Target, phosphoribosylformylglycinamidine synthase subunit PurS from Verrucomicrobiota: MKITVFVTPKKNVLDPQGAAVGHAMHSLGFTSAANVRVGKTVEFEVEGQDTPEFRASLDKLCQDLLSNPVIEDFRYEIGA

Starting antibody Fv, heavy chain then light chain, each numbered sequentially from its first residue: VH: QVQLQQSDAELVKPGASVKISCKASGYNFTDDILHWVKQKPEQGLEWIGYILPKNGLTKYNEKFKGKATLTADKSSSTAYMQLNSLTSEDSAVYFCKMQGLHYWGQGTTLTVSS VL: DIVMTQSQKFMSTSLGNRVSVTCKASQNINVYLAWFQQKPGQSPKTLIYSAILRHSGVPDRFTGSGSGTDFTLTINNVQSEDLAEYFCQQLATQSPTFGGGTKLEIK

Backbone model:
Amino acid sequence: MKITVFVTPKKNVLDPQGAAVGHAMHSLGFTSAANVRVGKTVEFEVEGQDTPEFRASLDKLCQDLLSNPVIEDFRYEIGA
Amino acid sequence: QVQLQQSDAELVKPGASVKISCKASGYNFTDDILHWVKQKPEQGLEWIGYILPKNGLTKYNEKFKGKATLTADKSSSTAYMQLNSLTSEDSAVYFCKMQGLHYWGQGTTLTVSS
Amino acid sequence: DIVMTQSQKFMSTSLGNRVSVTCKASQNINVYLAWFQQKPGQSPKTLIYSAILRHSGVPDRFTGSGSGTDFTLTINNVQSEDLAEYFCQQLATQSPTFGGGTKLEIK
């Protein structure tokens, strides 16, 4: 299985990188751009099947290692 | 409006257990972590742990492992903290706090008296 | 664990003055810091989050500044209702620790 985890800053947390990108976008003519946020993607492959037990383990991996739930949100996609 | 309503003050004997509740309204309780904080009289704030209600996963301050147990009931939007084997050192005000918008509960005073 | 140090445990000032409460992190926490006010007998109230953003309903005389390891809460034009204890908290890790607090007195 191919796993793609998307990690983004929470909406109520200041994102300095997003702010810097937003300023640059304004300089390039995107003056209505707002709430720019910069996240990360973690991709990996594992053997097994997409089961409720696997998803529980994946939730724990995302929460304990791949993100910081205090300041970040995560979601994932499971491919073949 | 965001509100965190905590259960009433408790007076308990040493060695007992207590369960403090924190009922949330005005935000998405399921998707936001909820912290628990201890404050003894005239002392600072001490982080106990948090829970993410959507999956029940917790993180604890090492000092409180075995002392505190955090749970959540998504259907009632209520978080719980159970404190075990109470001693006078557990006498304090306990707060819940939601992470996303940084709102605090009103506090629950626990008195452990022999 | 990240240790949060508020080196001044007590501060005294007069009405109308400016005061600065400082908080130092033992390692880089970027901007992931909050400031709280606690008046006697009350629960904490959030003043500042993400180092610089004022919480809803907080007067603009409260300002946060800093990033990395050194952070400051500045209170301009101090009012009598600012008599309180002020705490910082780092939110950069899954173990968000508090500073020891600074009690502000108004003479």

Every structure here is computed, and so is every change in binding, which reflects how favorably a structure prediction model rated each variant's interface; nothing was measured.

The first mutant carried light-chain Y32L, and it was predicted to diminish binding by a large margin, so the starting design remained the incumbent. Y32 sits in CDR-L1, where its ring packed against V13 and I71 of the target, two nonpolar loop residues. Leucine is nonpolar too, but the model found no dependable placement for it. A likely reason is that leucine lacks the broad aromatic face that tyrosine offered to this patch.

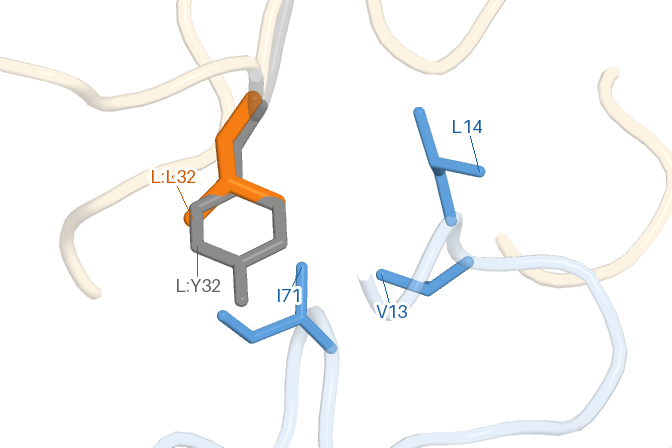
Light-chain Y32L beside target residues V13, L14 and I71, with the old side chain in gray, the new one in orange and the target's residues in blue. Each close-up shows one of several predicted models, with close polar atoms joined by dashes; the description keeps to bonds found in a majority of the models.

The same position was then changed to lysine, as light-chain Y32K. This mutation too was expected to hurt, plainly though less severely than leucine, and the incumbent stayed. The tyrosine's packing on target V13 and I71 was again replaced by a side chain the model could not place with confidence. Lysine also lacks an aromatic ring, and it probably gains little from carrying a positive charge toward two nonpolar residues. The contacts do not show why leucine fared worse than lysine.

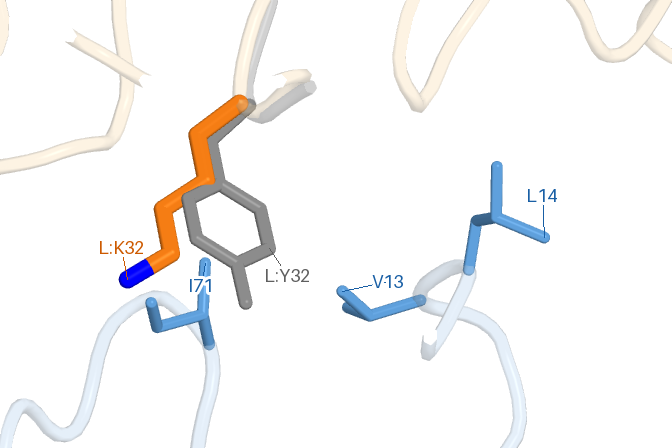
Light-chain Y32K, laid onto the earlier design's pose, near target residues V13, L14 and I71.

Next came a double mutant in CDR-L3, light-chain L91I + T93V. Its predicted affinity decreased, and it was not carried forward. In the incumbent, L91 packed on target V70, while T93 made only marginal contact with N68 and V70. Neither replacement was modelled in a trustworthy position. Isoleucine is as nonpolar as leucine but differently branched, so shape may matter here more than greasiness. Since the two mutations were made together, the loss cannot be assigned to either one.

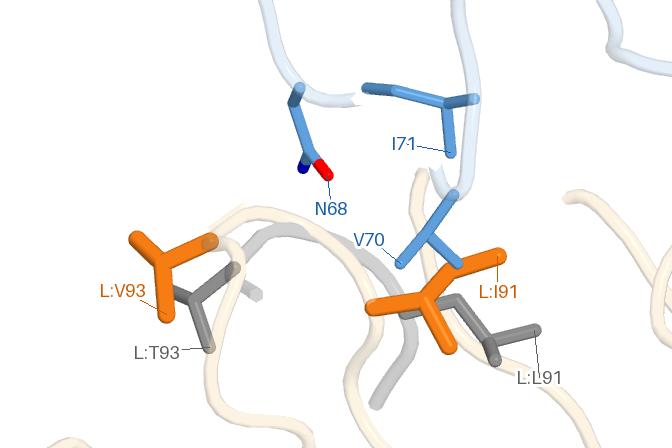
Light-chain L91I + T93V with target residues N68, V70 and I71.

Heavy-chain L101K, in CDR-H3, left predicted affinity about where it was, and the incumbent was kept. L101 had only grazed target N12, and the lysine did the same. Elsewhere, light-chain Q94 picked up packing on target D64, with no visible benefit. Swapping a nonpolar side chain for a charged one probably cost little because the original leucine had so little contact to lose.

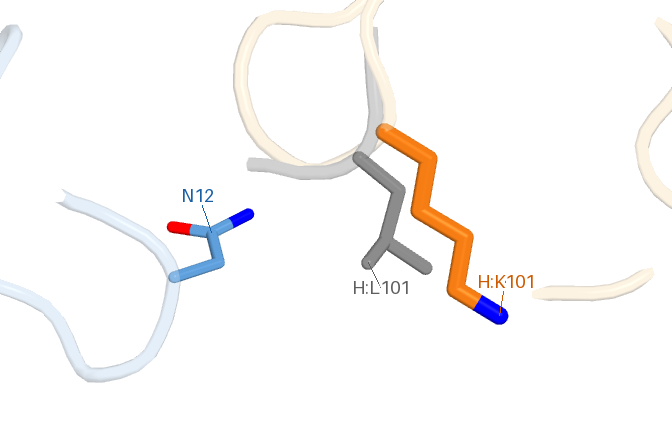
Heavy-chain L101K next to target residue N12.

Light-chain S50F placed a large aromatic residue in CDR-L2, and it was predicted to diminish binding. The incumbent therefore stood. S50 had done two jobs at target L14: its side chain hydrogen-bonded to that residue's backbone, and it packed against the same residue. The phenylalanine had no confident placement. Its side chain cannot form a hydrogen bond, and it is much bulkier than serine, so both the polar contact and the close fit were probably forfeited.

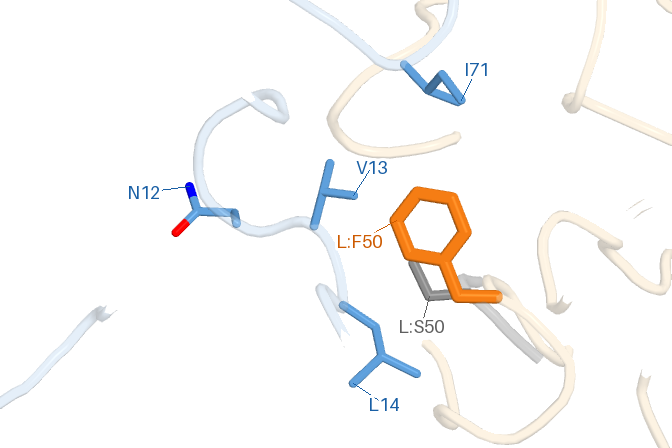
Light-chain S50F near target residues N12, V13, L14 and I71.

Heavy-chain N55H, in CDR-H2, was expected to help, by a plain margin, and this mutant became the new incumbent. N55 had hydrogen-bonded to target Q63. The histidine gave up that bond and packed instead on D59, in a helix, and F74, in a strand. Heavy-chain L52 also came to pack on F74, while light-chain Q94 lost its packing on N68. An aromatic ring is a natural partner for a phenylalanine, which may be why the exchange paid.

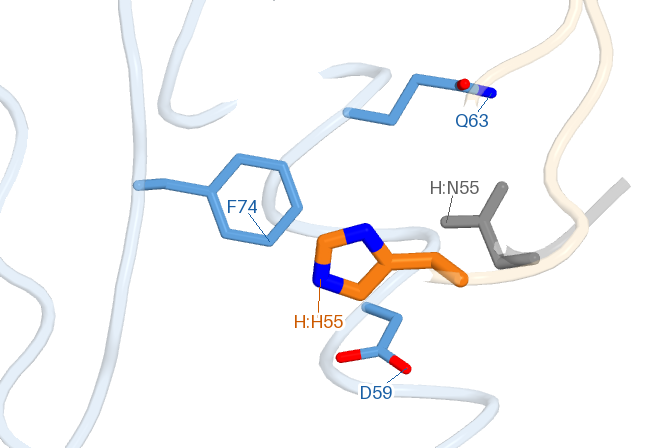
Heavy-chain N55H with target residues D59, Q63 and F74.

On this new background, heavy-chain G100I + light-chain Y49F was predicted to diminish binding severely, and the incumbent was retained. G100, in CDR-H3, had used its backbone to hydrogen-bond to target N12; Y49, a framework residue, had packed on the same N12. Neither new side chain was placed with confidence. Isoleucine is far larger than glycine and may not fit where the loop ran close to the target. The pairing leaves open how much the loss of tyrosine's hydroxyl contributed.

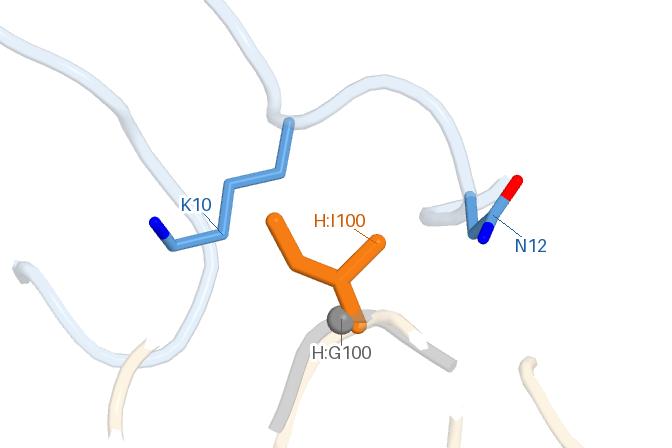
Heavy-chain G100I with target residues K10 and N12.

Two prolines arrived together in heavy-chain D31P + light-chain Y49P, and predicted affinity was essentially unchanged, so the incumbent stayed in place. D31, in CDR-H1, had touched target K10 and D73 only lightly, and P31 had no lasting contact. P49 kept just a faint contact with N12, where the tyrosine had packed. The salt bridge from heavy-chain D32 to K10 disappeared, but heavy-chain H35 now packed on V70, heavy-chain L52 on P69, and the backbone of light-chain L91 hydrogen-bonded to N68. These gains may have offset the losses.

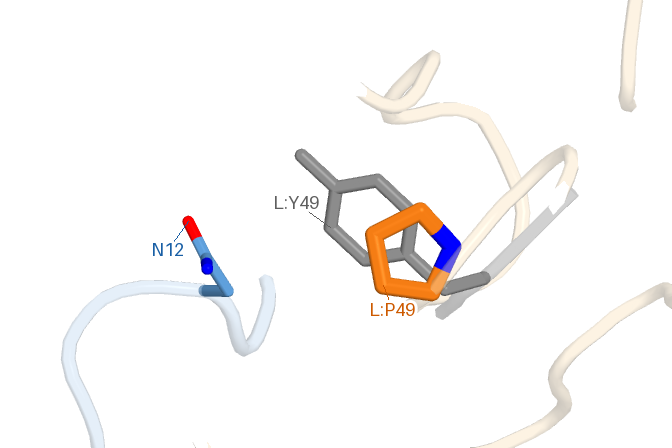
Light-chain Y49P near target residue N12.

Heavy-chain I33S + G100A was predicted to boost binding, and the double mutant became the incumbent. The nonpolar I33, in CDR-H1, had packed on target P69 and V70; the serine only brushed K10, P69 and V70. In CDR-H3, A100 lost the backbone hydrogen bond to N12 but packed on K10. Around them, the backbone of heavy-chain D31 gained a hydrogen bond to K10, H35 packed on V70, and L52 moved its packing from F74 to P69. The D32 salt bridge with K10 and the packing of Q99 on V70 were lost. One reading is that a small residue at 33 let its neighbors settle closer, but the data do not separate the two mutations.

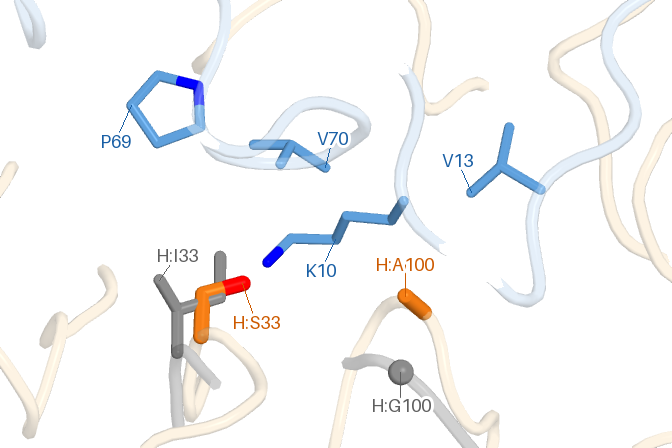
Heavy-chain I33S + G100A with target residues K10, V13, P69 and V70.

The position was revisited with heavy-chain S33Q + light-chain L53A, and predicted affinity decreased sharply; the incumbent held. Q33 gained a side-chain hydrogen bond to the backbone of target P69, and heavy-chain Q99 packed on V70. Against that, D31's backbone bond to K10 and H35's packing on V70 vanished, as did light-chain V31's packing on P16. In CDR-L2, L53 had packed on L14, and the alanine made no stable contact. The longer glutamine may have crowded its neighbors, though the shortened side chain at L53 could share the blame.

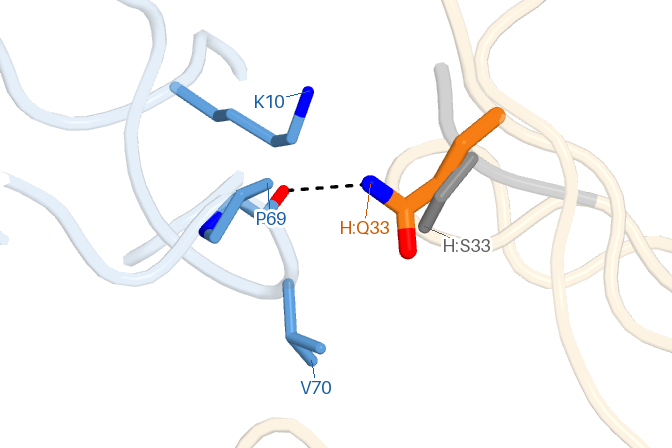
Heavy-chain S33Q with target residues K10, P69 and V70.

Heavy-chain Y50D, in CDR-H2, was expected to hurt badly, and the incumbent was unchanged. Y50 had hydrogen-bonded to target Q63 while packing on V70, pairing a polar contact with a nonpolar one. The aspartate could not be placed with confidence. It is small, charged and without a ring, so it is probably a poor partner for V70. This mutation was made alone, so the predicted loss belongs to it.

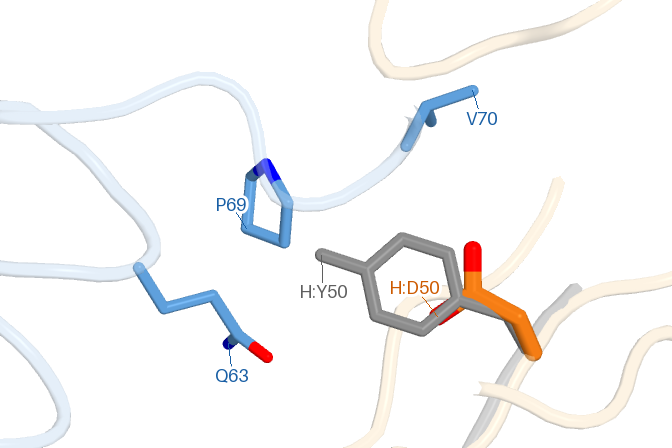
Heavy-chain Y50D with target residues Q63, P69 and V70.

Heavy-chain L101E made little difference to predicted binding, and the incumbent was kept. By now L101 packed on target N12, and the glutamate merely skimmed it. Heavy-chain D32 regained its salt bridge with K10 and Q99 its packing on V70, while D31's backbone bond to K10 and A100's packing on K10 went missing. The neighboring gains and losses may have balanced. With lysine also neutral here earlier, the position seems tolerant of either charge.

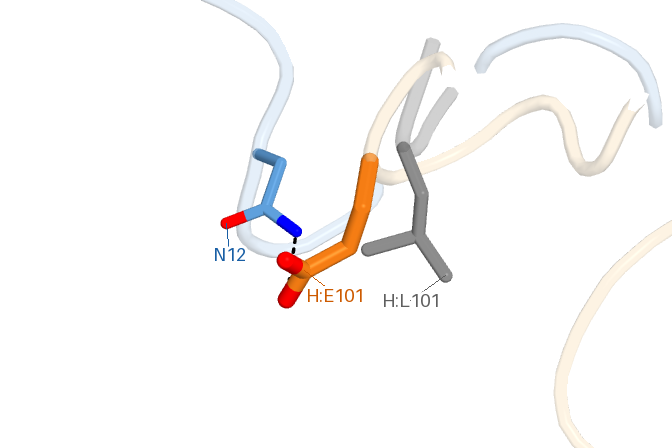
Heavy-chain L101E next to target residue N12.

The pair heavy-chain L52I + light-chain L91P was predicted to diminish binding, and it was set aside in favor of the incumbent. I52, in CDR-H2, still packed on target P69, as the leucine had. P91, in CDR-L3, packed on I71 instead of V70. Heavy-chain L57 gained packing on F74 and Q99 on V70, but the D31 backbone bond to K10 was lost. Proline's rigid shape may suit this spot less well than leucine, although the companion mutation prevents a firm verdict.

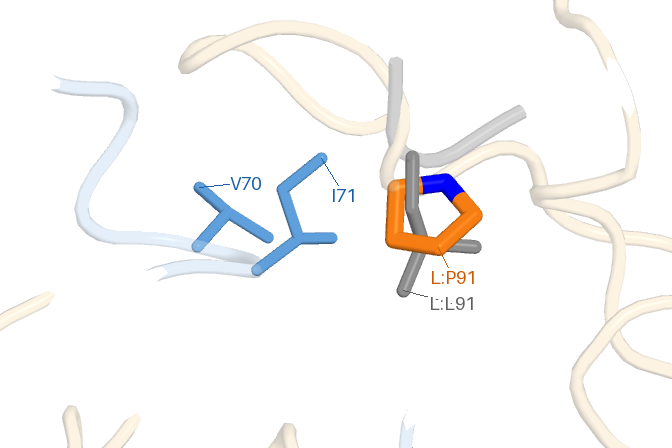
Light-chain L91P with target residues V70 and I71.

Heavy-chain Y50N returned to the tyrosine in CDR-H2, and the predicted drop in affinity was again large, leaving the incumbent as it was. The asparagine made no lasting contact with the target, so both the hydrogen bond to Q63 and the packing on V70 were gone. D31's backbone bond to K10 and H35's packing on V70 went too, while Q99 gained packing on V70. Asparagine is polar yet uncharged, so charge alone cannot explain the aspartate result; the missing aromatic ring is the likelier common cause.

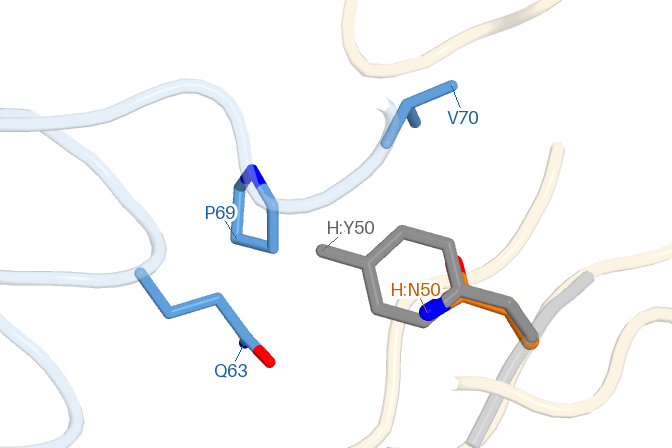
Heavy-chain Y50N with target residues Q63, P69 and V70.

Heavy-chain K59R + light-chain Y49L was expected to hurt, and the incumbent survived. K59, in CDR-H2, formed a salt bridge with target D64, and the arginine, equally positive, preserved it. Both Y49 and its leucine replacement contacted N12 only faintly. Elsewhere, D32 regained a salt bridge with K10 and Q99 packed on V70, while D31's backbone bond to K10 and light-chain V31's packing on P16 were lost. The contacts at the two mutated sites do not account for the decline.

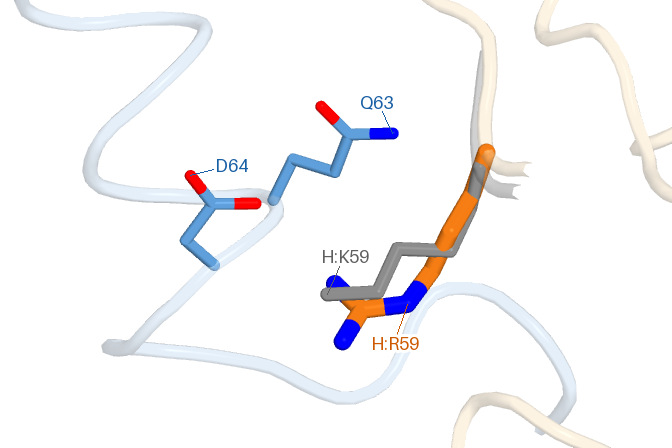
Heavy-chain K59R with target residues Q63 and D64.

Heavy-chain Q99G + light-chain I29V was predicted to boost binding by a large margin, and it became the incumbent. Q99, in CDR-H3, had only touched target V70, and G99 did likewise. I29, in CDR-L1, had no stable target contact, and neither did V29. The one recorded gain was a hydrogen bond from the backbone of light-chain L91 to N68. That seems too little to explain so large a change, and the mutations were not tested apart.

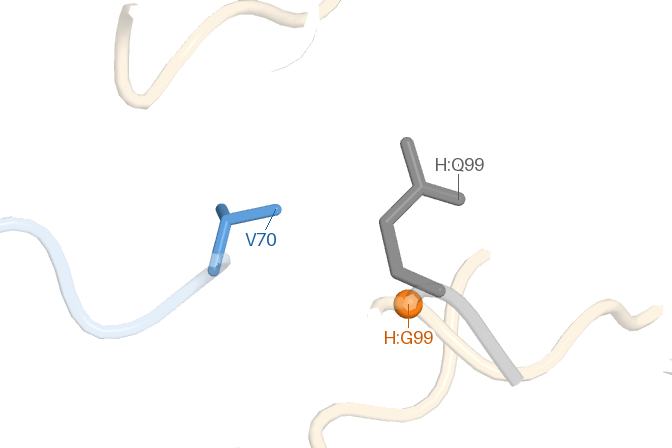
Heavy-chain Q99G with target residue V70.

Heavy-chain S33I + light-chain V31D sent predicted affinity down steeply, and the incumbent stayed. I33 recovered the packing on target P69 and V70 that serine lacks. In CDR-L1, V31 had packed on L14 and P16, and the aspartate kept only L14. Heavy-chain Y50 now packed on Q63 and L52 on F74, but D31's backbone bond to K10, L101's packing on N12 and L91's backbone bond to N68 were all lost. A charged residue is probably unwelcome beside L14 and P16, yet its share of the damage is unknown.

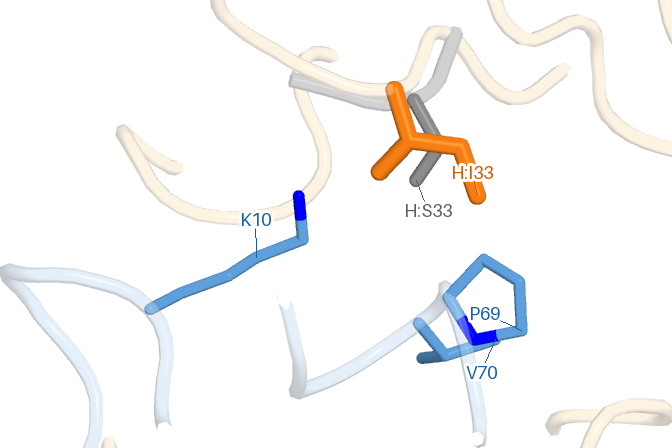
Heavy-chain S33I with target residues K10, P69 and V70.

Heavy-chain S33Q + T58W was likewise predicted to diminish binding by a wide margin, so the incumbent was not displaced. Q33 again hydrogen-bonded through its side chain to the backbone of target P69, and it packed on V70. W58, in CDR-H2, kept the backbone hydrogen bond to Q63 that T58 had made. Heavy-chain Y50 gained packing on Q63, while D31's backbone bond to K10 and L91's to N68 were lost. The bulk added at both positions may have disturbed the surrounding fit, but neither mutation can be singled out.

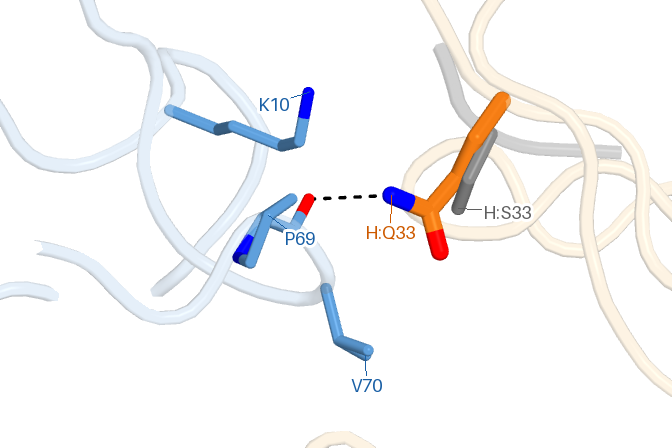
Heavy-chain S33Q with target residues K10, P69 and V70.

The best design overall was therefore the Q99G + I29V mutant, which also carried heavy-chain I33S, N55H and G100A, and its predicted affinity was far above that of the starting antibody: VH: QVQLQQSDAELVKPGASVKISCKASGYNFTDDSLHWVKQKPEQGLEWIGYILPKHGLTKYNEKFKGKATLTADKSSSTAYMQLNSLTSEDSAVYFCKMGALHYWGQGTTLTVSS VL: DIVMTQSQKFMSTSLGNRVSVTCKASQNVNVYLAWFQQKPGQSPKTLIYSAILRHSGVPDRFTGSGSGTDFTLTINNVQSEDLAEYFCQQLATQSPTFGGGTKLEIK

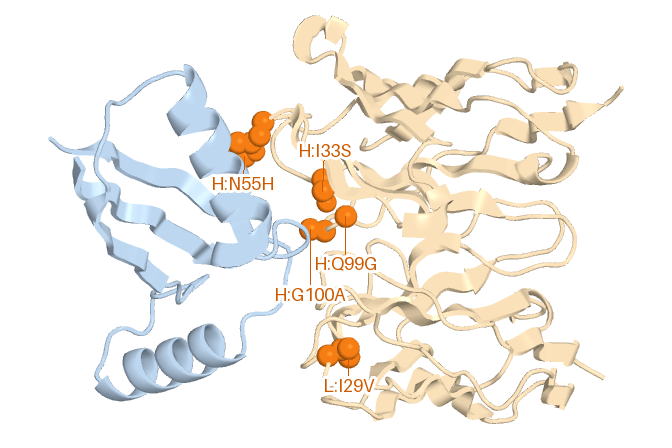
The whole final complex, with the target in pale blue, the binder in pale orange and the side chains that differ from the start shown as orange spheres.

For this target, the predictions favor a binder that covers the nonpolar loop residues V13, L14, V70 and I71 and makes selected polar contacts around them. Two tyrosines carry the clearest lessons. Heavy-chain position 50 wants an aromatic residue that can also hydrogen-bond, since it serves both V70 and Q63, and aspartate and asparagine each failed there alone. Light-chain position 32 wants an aromatic ring against V13 and I71; neither leucine nor lysine was an adequate substitute. Light-chain position 50 favors a small side chain able to hydrogen-bond to the backbone of L14, and phenylalanine is best avoided. Heavy-chain position 55 favors histidine over asparagine, with packing on D59 and F74.

Other lessons are less certain because mutations came in pairs. Serine at heavy-chain 33 belonged to an improved design, and both glutamine and isoleucine there accompanied large predicted losses, even though each made more contact with the target. At heavy-chain 100, alanine appeared in a gain and isoleucine in a loss, which hints that the residue should stay small. Glycine at heavy-chain 99 came with a large gain that the contacts leave unexplained. Leucine at light-chain 91 is the safer choice over isoleucine or proline, and a nonpolar residue at light-chain 31 over aspartate. Heavy-chain 101, by contrast, tolerated lysine and glutamate, so it offers freedom for other design needs. Finally, an added contact is no guarantee of a better prediction: what matters is whether the surrounding interface keeps its fit.